The target was a protein from almond (Prunus dulcis) annotated as a predicted coiled-coil, or possibly one domain of it.

Target sequence: MAEHKVQNKYHARDLDPSKLPKGRKPKNQQKKVCMMLPMSICCNTCGNYISEGTKFNSRKEDAAGENYFGEQILRFYFKCTKCSVELVMKTDLQNSDYVVEAGARRNFEP

Starting nanobody, numbered sequentially along the chain: QVQLVESGGGVVQPGRSLRLSCAASGSTFMIREMGWYRQAPGKQRELVASIIIGNGRTNYADSVKGRFTISRDNSKNTMYLQMNSLKPEDTAVYYCYAEDIHGPILASREEYNYWGQGTQVTVSS

Computed backbone of the complex, before any changes:
Amino acid sequence: MAEHKVQNKYHARDLDPSKLPKGRKPKNQQKKVCMMLPMSICCNTCGNYISEGTKFNSRKEDAAGENYFGEQILRFYFKCTKCSVELVMKTDLQNSDYVVEAGARRNFEP
Amino acid sequence: QVQLVESGGGVVQPGRSLRLSCAASGSTFMIREMGWYRQAPGKQRELVASIIIGNGRTNYADSVKGRFTISRDNSKNTMYLQMNSLKPEDTAVYYCYAEDIHGPILASREEYNYWGQGTQVTVSS
């Protein structure tokens, strides 16, 4: 049983990170994350209300060229729970908050 | 990085008051929530009070409602806990905490919580 386990001689090395070319980044820099909605929003496409605390399978990325005092601004992509349109949210470090960047509007906020 | 320093603890008689302070430094623009936990000997750490930085919304443990008030100064870098009508049951080490903006939206909230070293409050005659 133990000798049947893949060890040194049975390693699958097709995706060894040390063999990636230097200076070339993967085309997709987004990472899958479990996101919790930090405020309630309303979908602009279908009007669906999505409450604070709703969990999403989302994709997270660094917002290129955006930081605040050396802290990276993050962008999150997720889907409306009713119509599946893409929604985009971004951290707003200057205001200690979040902004809905696309696809929805924040409820009860000017 | 955020650093928190508590002050204002001490020994007081029942019925008296103390005011705790928590000074935040470092990347304080990232803080979304601050508050106080306490831990009495032999007990688990419990939430006492919290405040949301952006809207000022507060939350209190039932055991302290009406006696304790959490507040911040206008600079938003120092938080206070006014403790009135102190009881022997309030004896504990009080810890300031802060949660940065990433805590609510990401699953790994432990990485985004910061704690002070604690300040002792002792209520005895």

All structures and binding effects here were computed, and would need confirming by experiment.

The first variant combined F29M and I31D, and its predicted interaction lost strength against the starting design, our baseline. In CDR1, Phe29 had rested against the target's Tyr68, Phe69, Glu71 and Leu93, while Ile31 grazed target Ser96. The variant could not be placed reliably. Losing the ring or adding a charge could have been responsible.

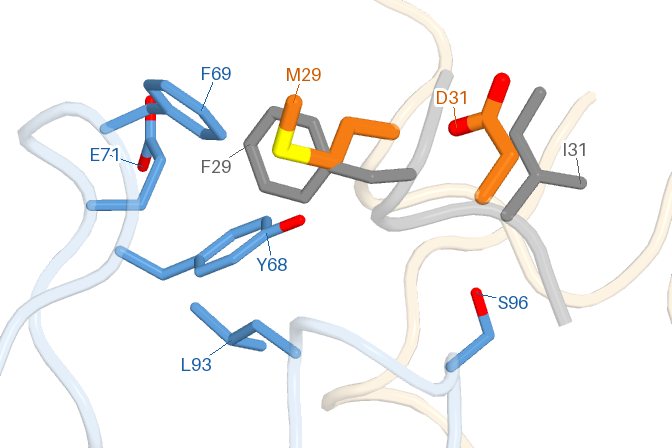
F29M and I31D near target Tyr68, Phe69, Glu71, Leu93 and Ser96, with old side chains gray, new ones orange and target residues blue. The close-ups each come from a single predicted structure, whose polar contacts are dashed; the description keeps to bonds found in a majority of the models.

With I31W in place, predicted binding was about the same as the baseline's. Tryptophan, like isoleucine, only brushed target Ser96. As the pose shifted, the binder's Met30 reached target Leu93, while its Phe29 lost target Tyr68 and a backbone hydrogen bond to Ser96.

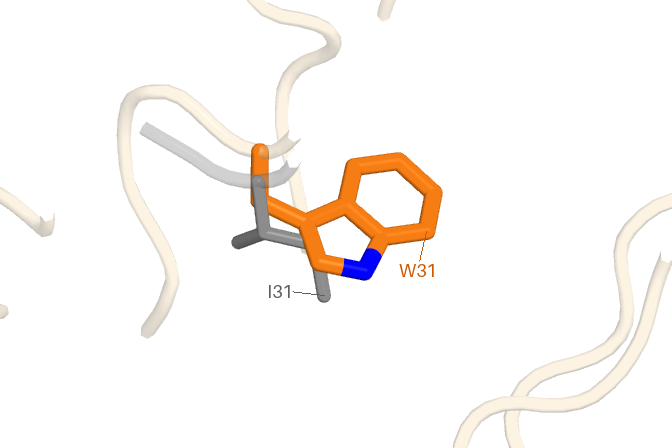
I31W, with no target residue close enough to draw.

Introduced into the baseline, L106Y produced a large gain in predicted binding and was kept. This CDR3 leucine had leaned on target Phe76; tyrosine lightly touched Asp14, Cys34, Lys60, Leu74 and Phe76. A ring with a polar tip may suit that mix of greasy and charged neighbors. The pose also moved, bringing the binder's Met30 against target Leu93 and its Arg32 against Tyr98.

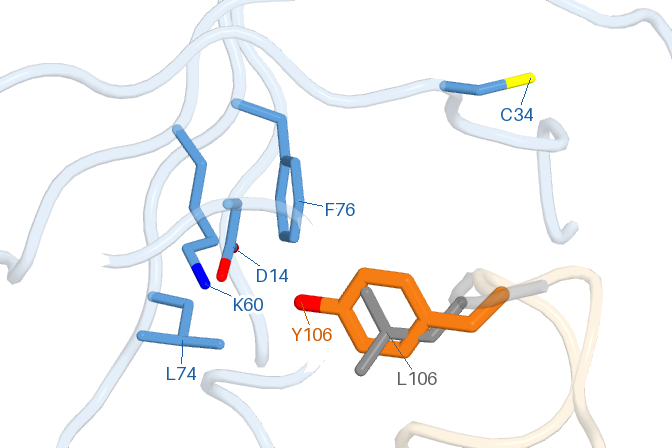
L106Y among target Asp14, Cys34, Lys60, Leu74 and Phe76, with the old binder laid onto the new pose.

The F29Y mutant was expected to bind much as the baseline did, and was not retained. Tyrosine held on to target Tyr68, Phe69 and Glu71, though not Leu93, suggesting that either ring could serve this aromatic patch.

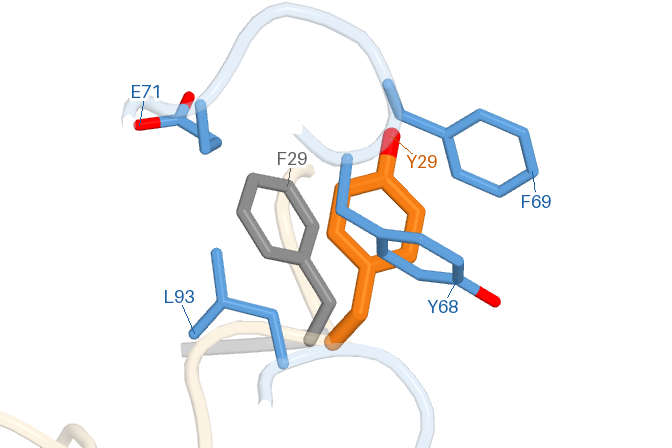
F29Y beside target Tyr68, Phe69, Glu71 and Leu93.

Y112L appeared highly unfavorable to predicted binding. Tyr112 in CDR3 had only skimmed target Tyr10, and leucine found no lasting partner. The pose shifted, and despite new polar contacts elsewhere, the binder's Ile105 lost target Pro38 and its backbone hydrogen bond with Met36. Perhaps the tyrosine had helped position the loop.

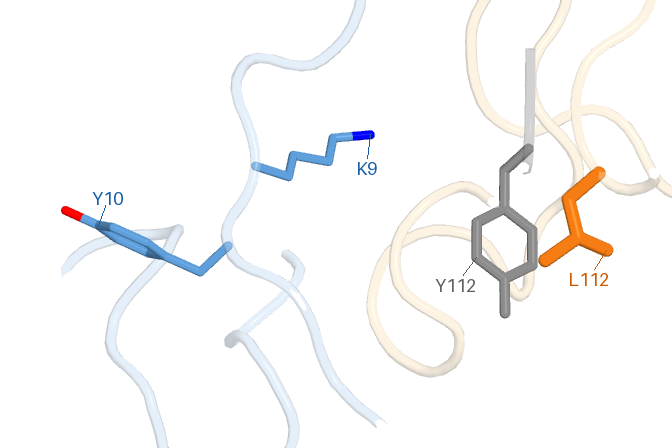
Y112L near target Lys9 and Tyr10.

In silico, I31L with A107P raised affinity, and the pair entered the baseline. Leu31 still just reached target Ser96. Where Ala107 had made no lasting contact, proline settled against target Cys34 and Met36, although the binder's Phe29 let go of target Leu93. Proline may have added nonpolar contact and stiffened CDR3, but neither mutation was tested alone.

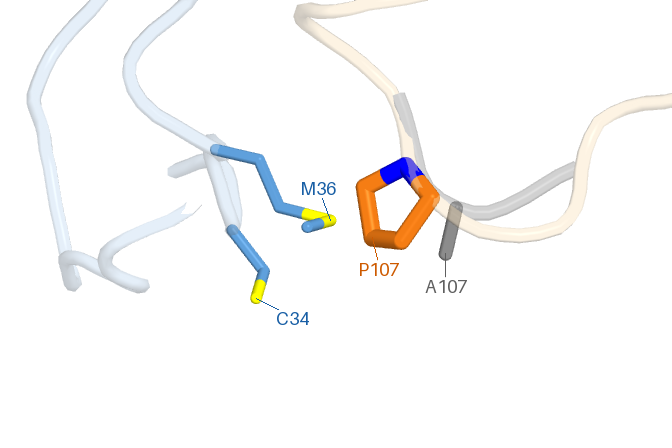
A107P beside target Cys34 and Met36.

The modelled interaction of the F29S and P107S variant lost a great deal of strength against the baseline. Ser29 no longer reached target Tyr68 and only grazed Phe69, Glu71 and Leu93. Ser107 gave up target Cys34 and scarcely met Met36. Two rings had become small polar groups, probably leaving these surfaces poorly covered.

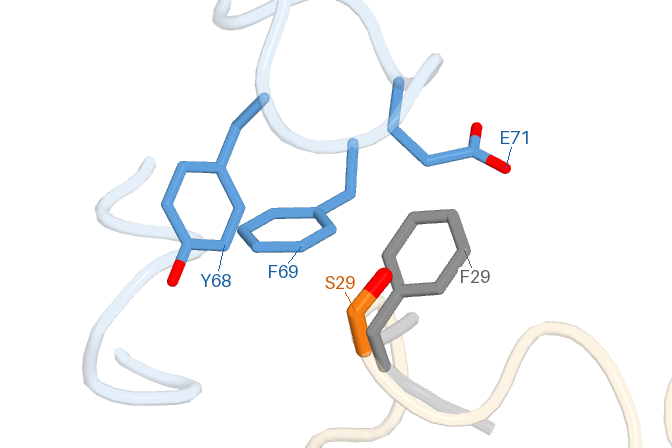
F29S near target Tyr68, Phe69 and Glu71.

With F29Y, G54R and I101G in place, predicted binding was far weaker, and no dependable pose emerged. Gly54 in CDR2 had lain near target Asn95 and Ser96. Ile101 in CDR3 had nestled against target Leu93, Ser96, Asp97 and Tyr98, with a backbone hydrogen bond to Tyr98. Since F29Y had been tolerated earlier, crowding by arginine or loss of the isoleucine seemed likelier causes.

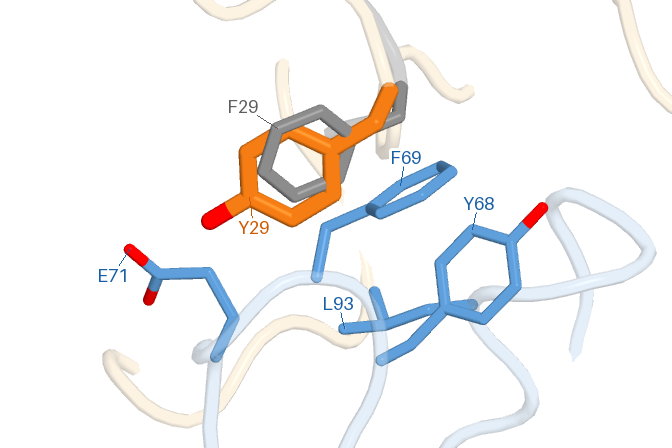
F29Y near target Tyr68, Phe69, Glu71 and Leu93, with the variant laid onto the earlier design's pose.

Introduced together, F29Y, H102R and S108D produced no net change in predicted binding, so the baseline stood. In a shifted pose, Tyr29 left the target's aromatic patch, and position 102 traded light contact with target Leu74 and Thr91 for Tyr98. Position 108, formerly free, met target Ala12 and Arg13. Salt bridges from the binder's Glu33 and Glu99 to target Lys9 may have offset the lost hold of its Ile105 on Met36 and Pro38.

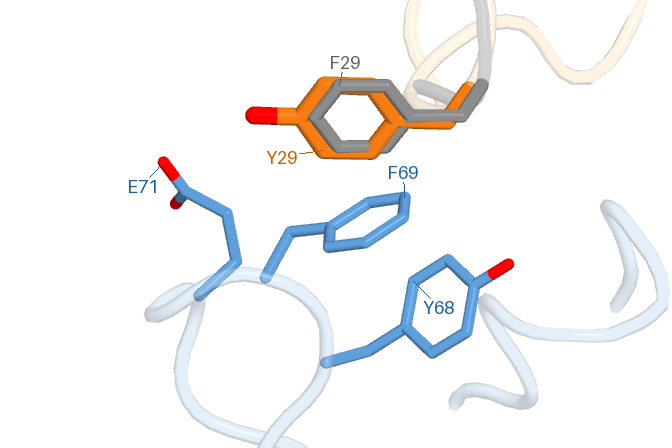
F29Y near target Tyr68, Phe69 and Glu71, with the old binder laid onto the new pose.

The mutant carrying F29Y, M30S and I105L was expected to bind more avidly, and became the baseline. Tyr29 kept target Tyr68 and Phe69 but not Glu71, and Ser30 preserved methionine's contacts with target Glu71 and Leu93. Leu105 lost target Met89 but retained Pro38, Phe76, Tyr98 and the backbone bond with Met36. Elsewhere, the binder's Arg32 met target Ser96, its Gly54 backbone hydrogen-bonded to that serine, and its His102 pressed closer to target Leu74. The gain may have come from this resettling, with no single mutation earning the credit.

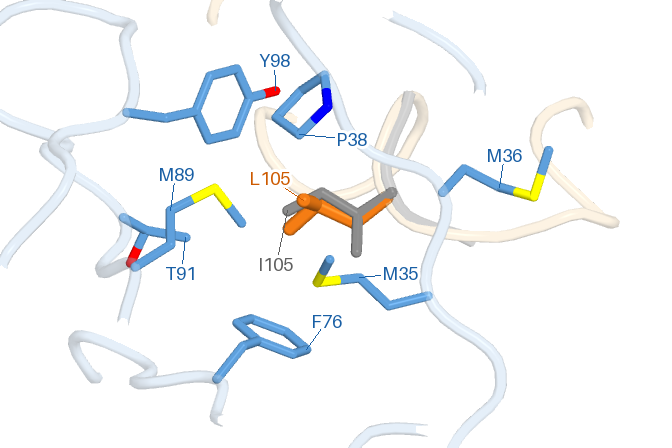
I105L among target Met35, Met36, Pro38, Phe76, Met89, Thr91 and Tyr98.

Y29D seemed strongly unfavorable to predicted binding, leaving no trustworthy pose. Tyrosine had lain against target Tyr68 and Phe69. A short, charged aspartate presumably could not replace that aromatic contact, and may have been repelled by target Glu71.

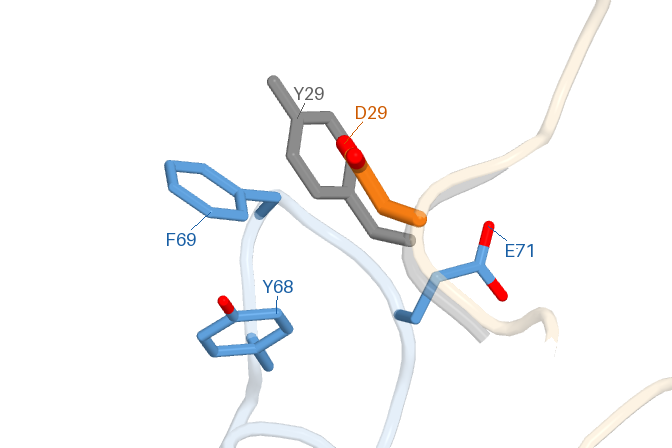
Y29D near target Tyr68, Phe69 and Glu71.

In silico, S108D alone left affinity essentially unaltered and was not kept. Neither serine nor aspartate made lasting contact, so aspartate's earlier encounter with target Arg13 apparently depended on that shifted pose.

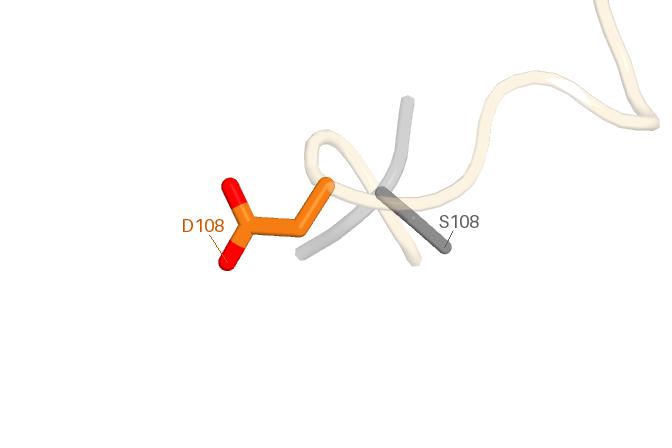
S108D, with no target residue close enough to draw.

The predicted interaction of the R32K and P104R variant lost much of the baseline's strength. Lys32 touched target Ser96 more lightly than arginine had, and the binder's Ser30 lost target Glu71. Arg104, like proline, just skimmed target Met36, Pro38 and Tyr98. These small differences hardly explained the drop, though removing proline may have loosened CDR3.

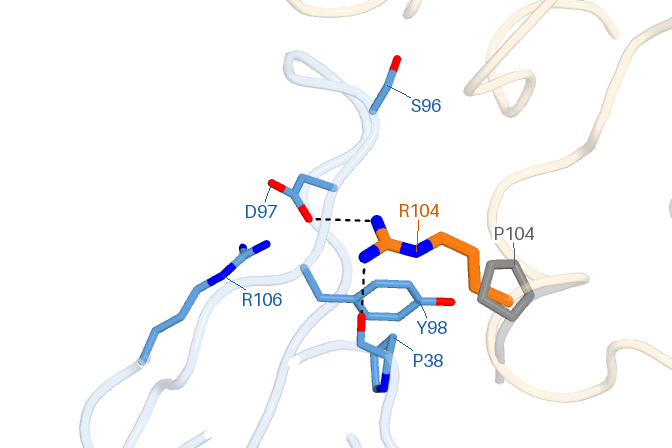
P104R near target Pro38, Ser96, Asp97, Tyr98 and Arg106.

With L31Y in place, computed binding was much weaker. Both residues merely brushed target Ser96, but the binder's Arg32 and Gly54 lost their hold on that serine, and its Ser30 lost target Glu71. Tryptophan had been tolerated here in the starting design, so bulk alone was no explanation; the cost may have depended on the newer arrangement of neighbors.

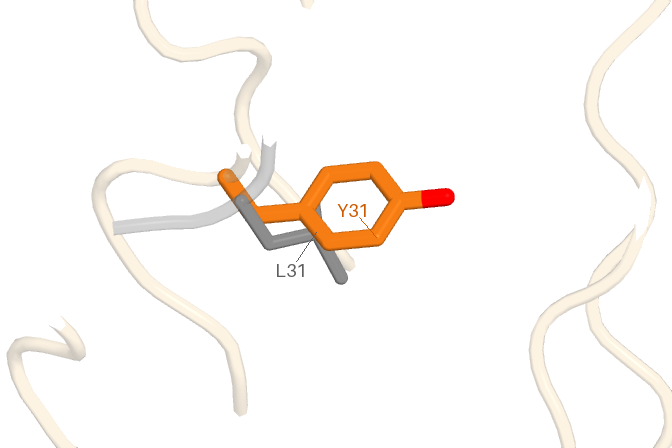
L31Y, with no target residue close enough to draw.

Introduced into the baseline, L31Q and L105S produced a large loss in predicted binding, with no credible pose. Leu31 had been marginal at target Ser96, whereas Leu105 had sat against target Pro38, Phe76 and Tyr98. Serine probably could not fill that hydrophobic site, though glutamine may have contributed.

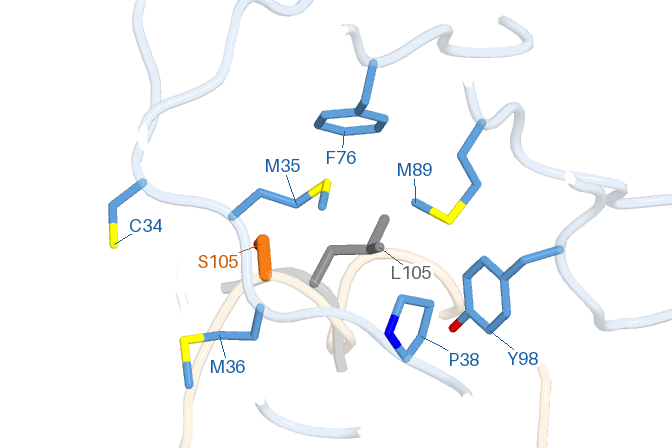
L105S near target Cys34, Met35, Met36, Pro38, Phe76, Met89 and Tyr98, with the variant laid onto the earlier design's pose.

The P107M mutant was expected to bind less avidly than the baseline. Methionine kept proline's contact with target Met36 and added Cys34 and Lys55, yet the binder's Ser30 lost target Glu71 and its Arg32 lost Ser96. Proline's rigidity may have mattered more than extra reach.

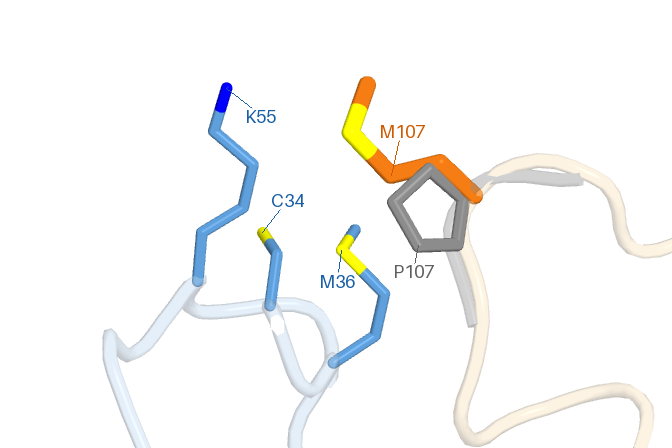
P107M beside target Cys34, Met36 and Lys55.

G54L with P107S appeared highly unfavorable to predicted binding, and the binder could not be positioned convincingly. Gly54 had offered its backbone to target Ser96, and Pro107 had rested on target Met36. Leucine may have crowded the first site, or serine slackened CDR3.

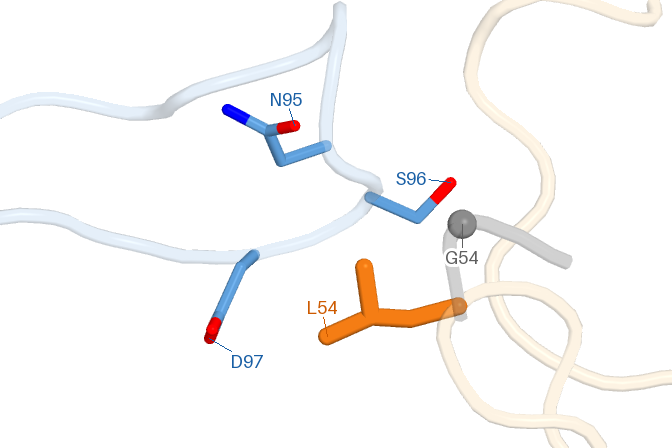
G54L near target Asn95, Ser96 and Asp97.

The best design therefore carried F29Y, M30S, I31L, I105L, L106Y and A107P. Its predicted binding was far better than at the start, with moderate confidence in the modelled interface.

Final sequence: QVQLVESGGGVVQPGRSLRLSCAASGSTYSLREMGWYRQAPGKQRELVASIIIGNGRTNYADSVKGRFTISRDNSKNTMYLQMNSLKPEDTAVYYCYAEDIHGPLYPSREEYNYWGQGTQVTVSS

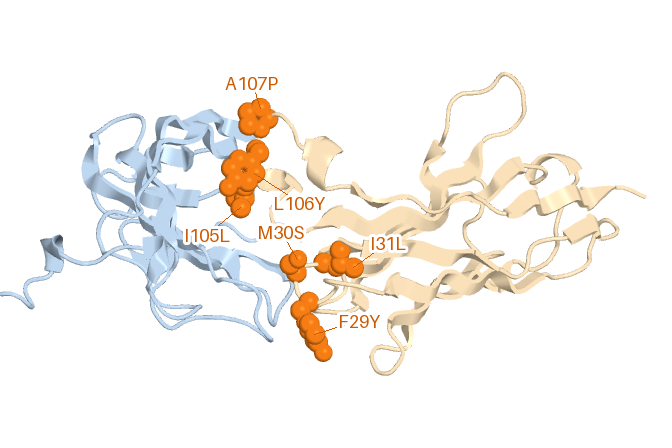
The final complex, with the target pale blue, the binder pale orange and the side chains that differ from the start as orange spheres.

What did this target want? The predictions favored a hydrophobic CDR3 against its strands: isoleucine at binder position 101 by target Tyr98, and leucine or isoleucine at 105 by Pro38, Phe76 and Tyr98, both with backbone hydrogen bonds. They favored proline at 107 against target Met36, and tyrosine at 106, the only mutation to give a gain alone. In CDR1, they favored an aromatic ring at 29 for target Tyr68 and Phe69, while serine sufficed at 30.

They also supported keeping the binder's Tyr112 and, on evidence from combined mutations only, its Arg32 and Gly54 by target Ser96 and its Pro104. Position 108 tolerated aspartate. The choices to avoid were aspartate at 29, tyrosine in place of Leu31, methionine at 107 and, less certainly, serine at 29, 105 or 107.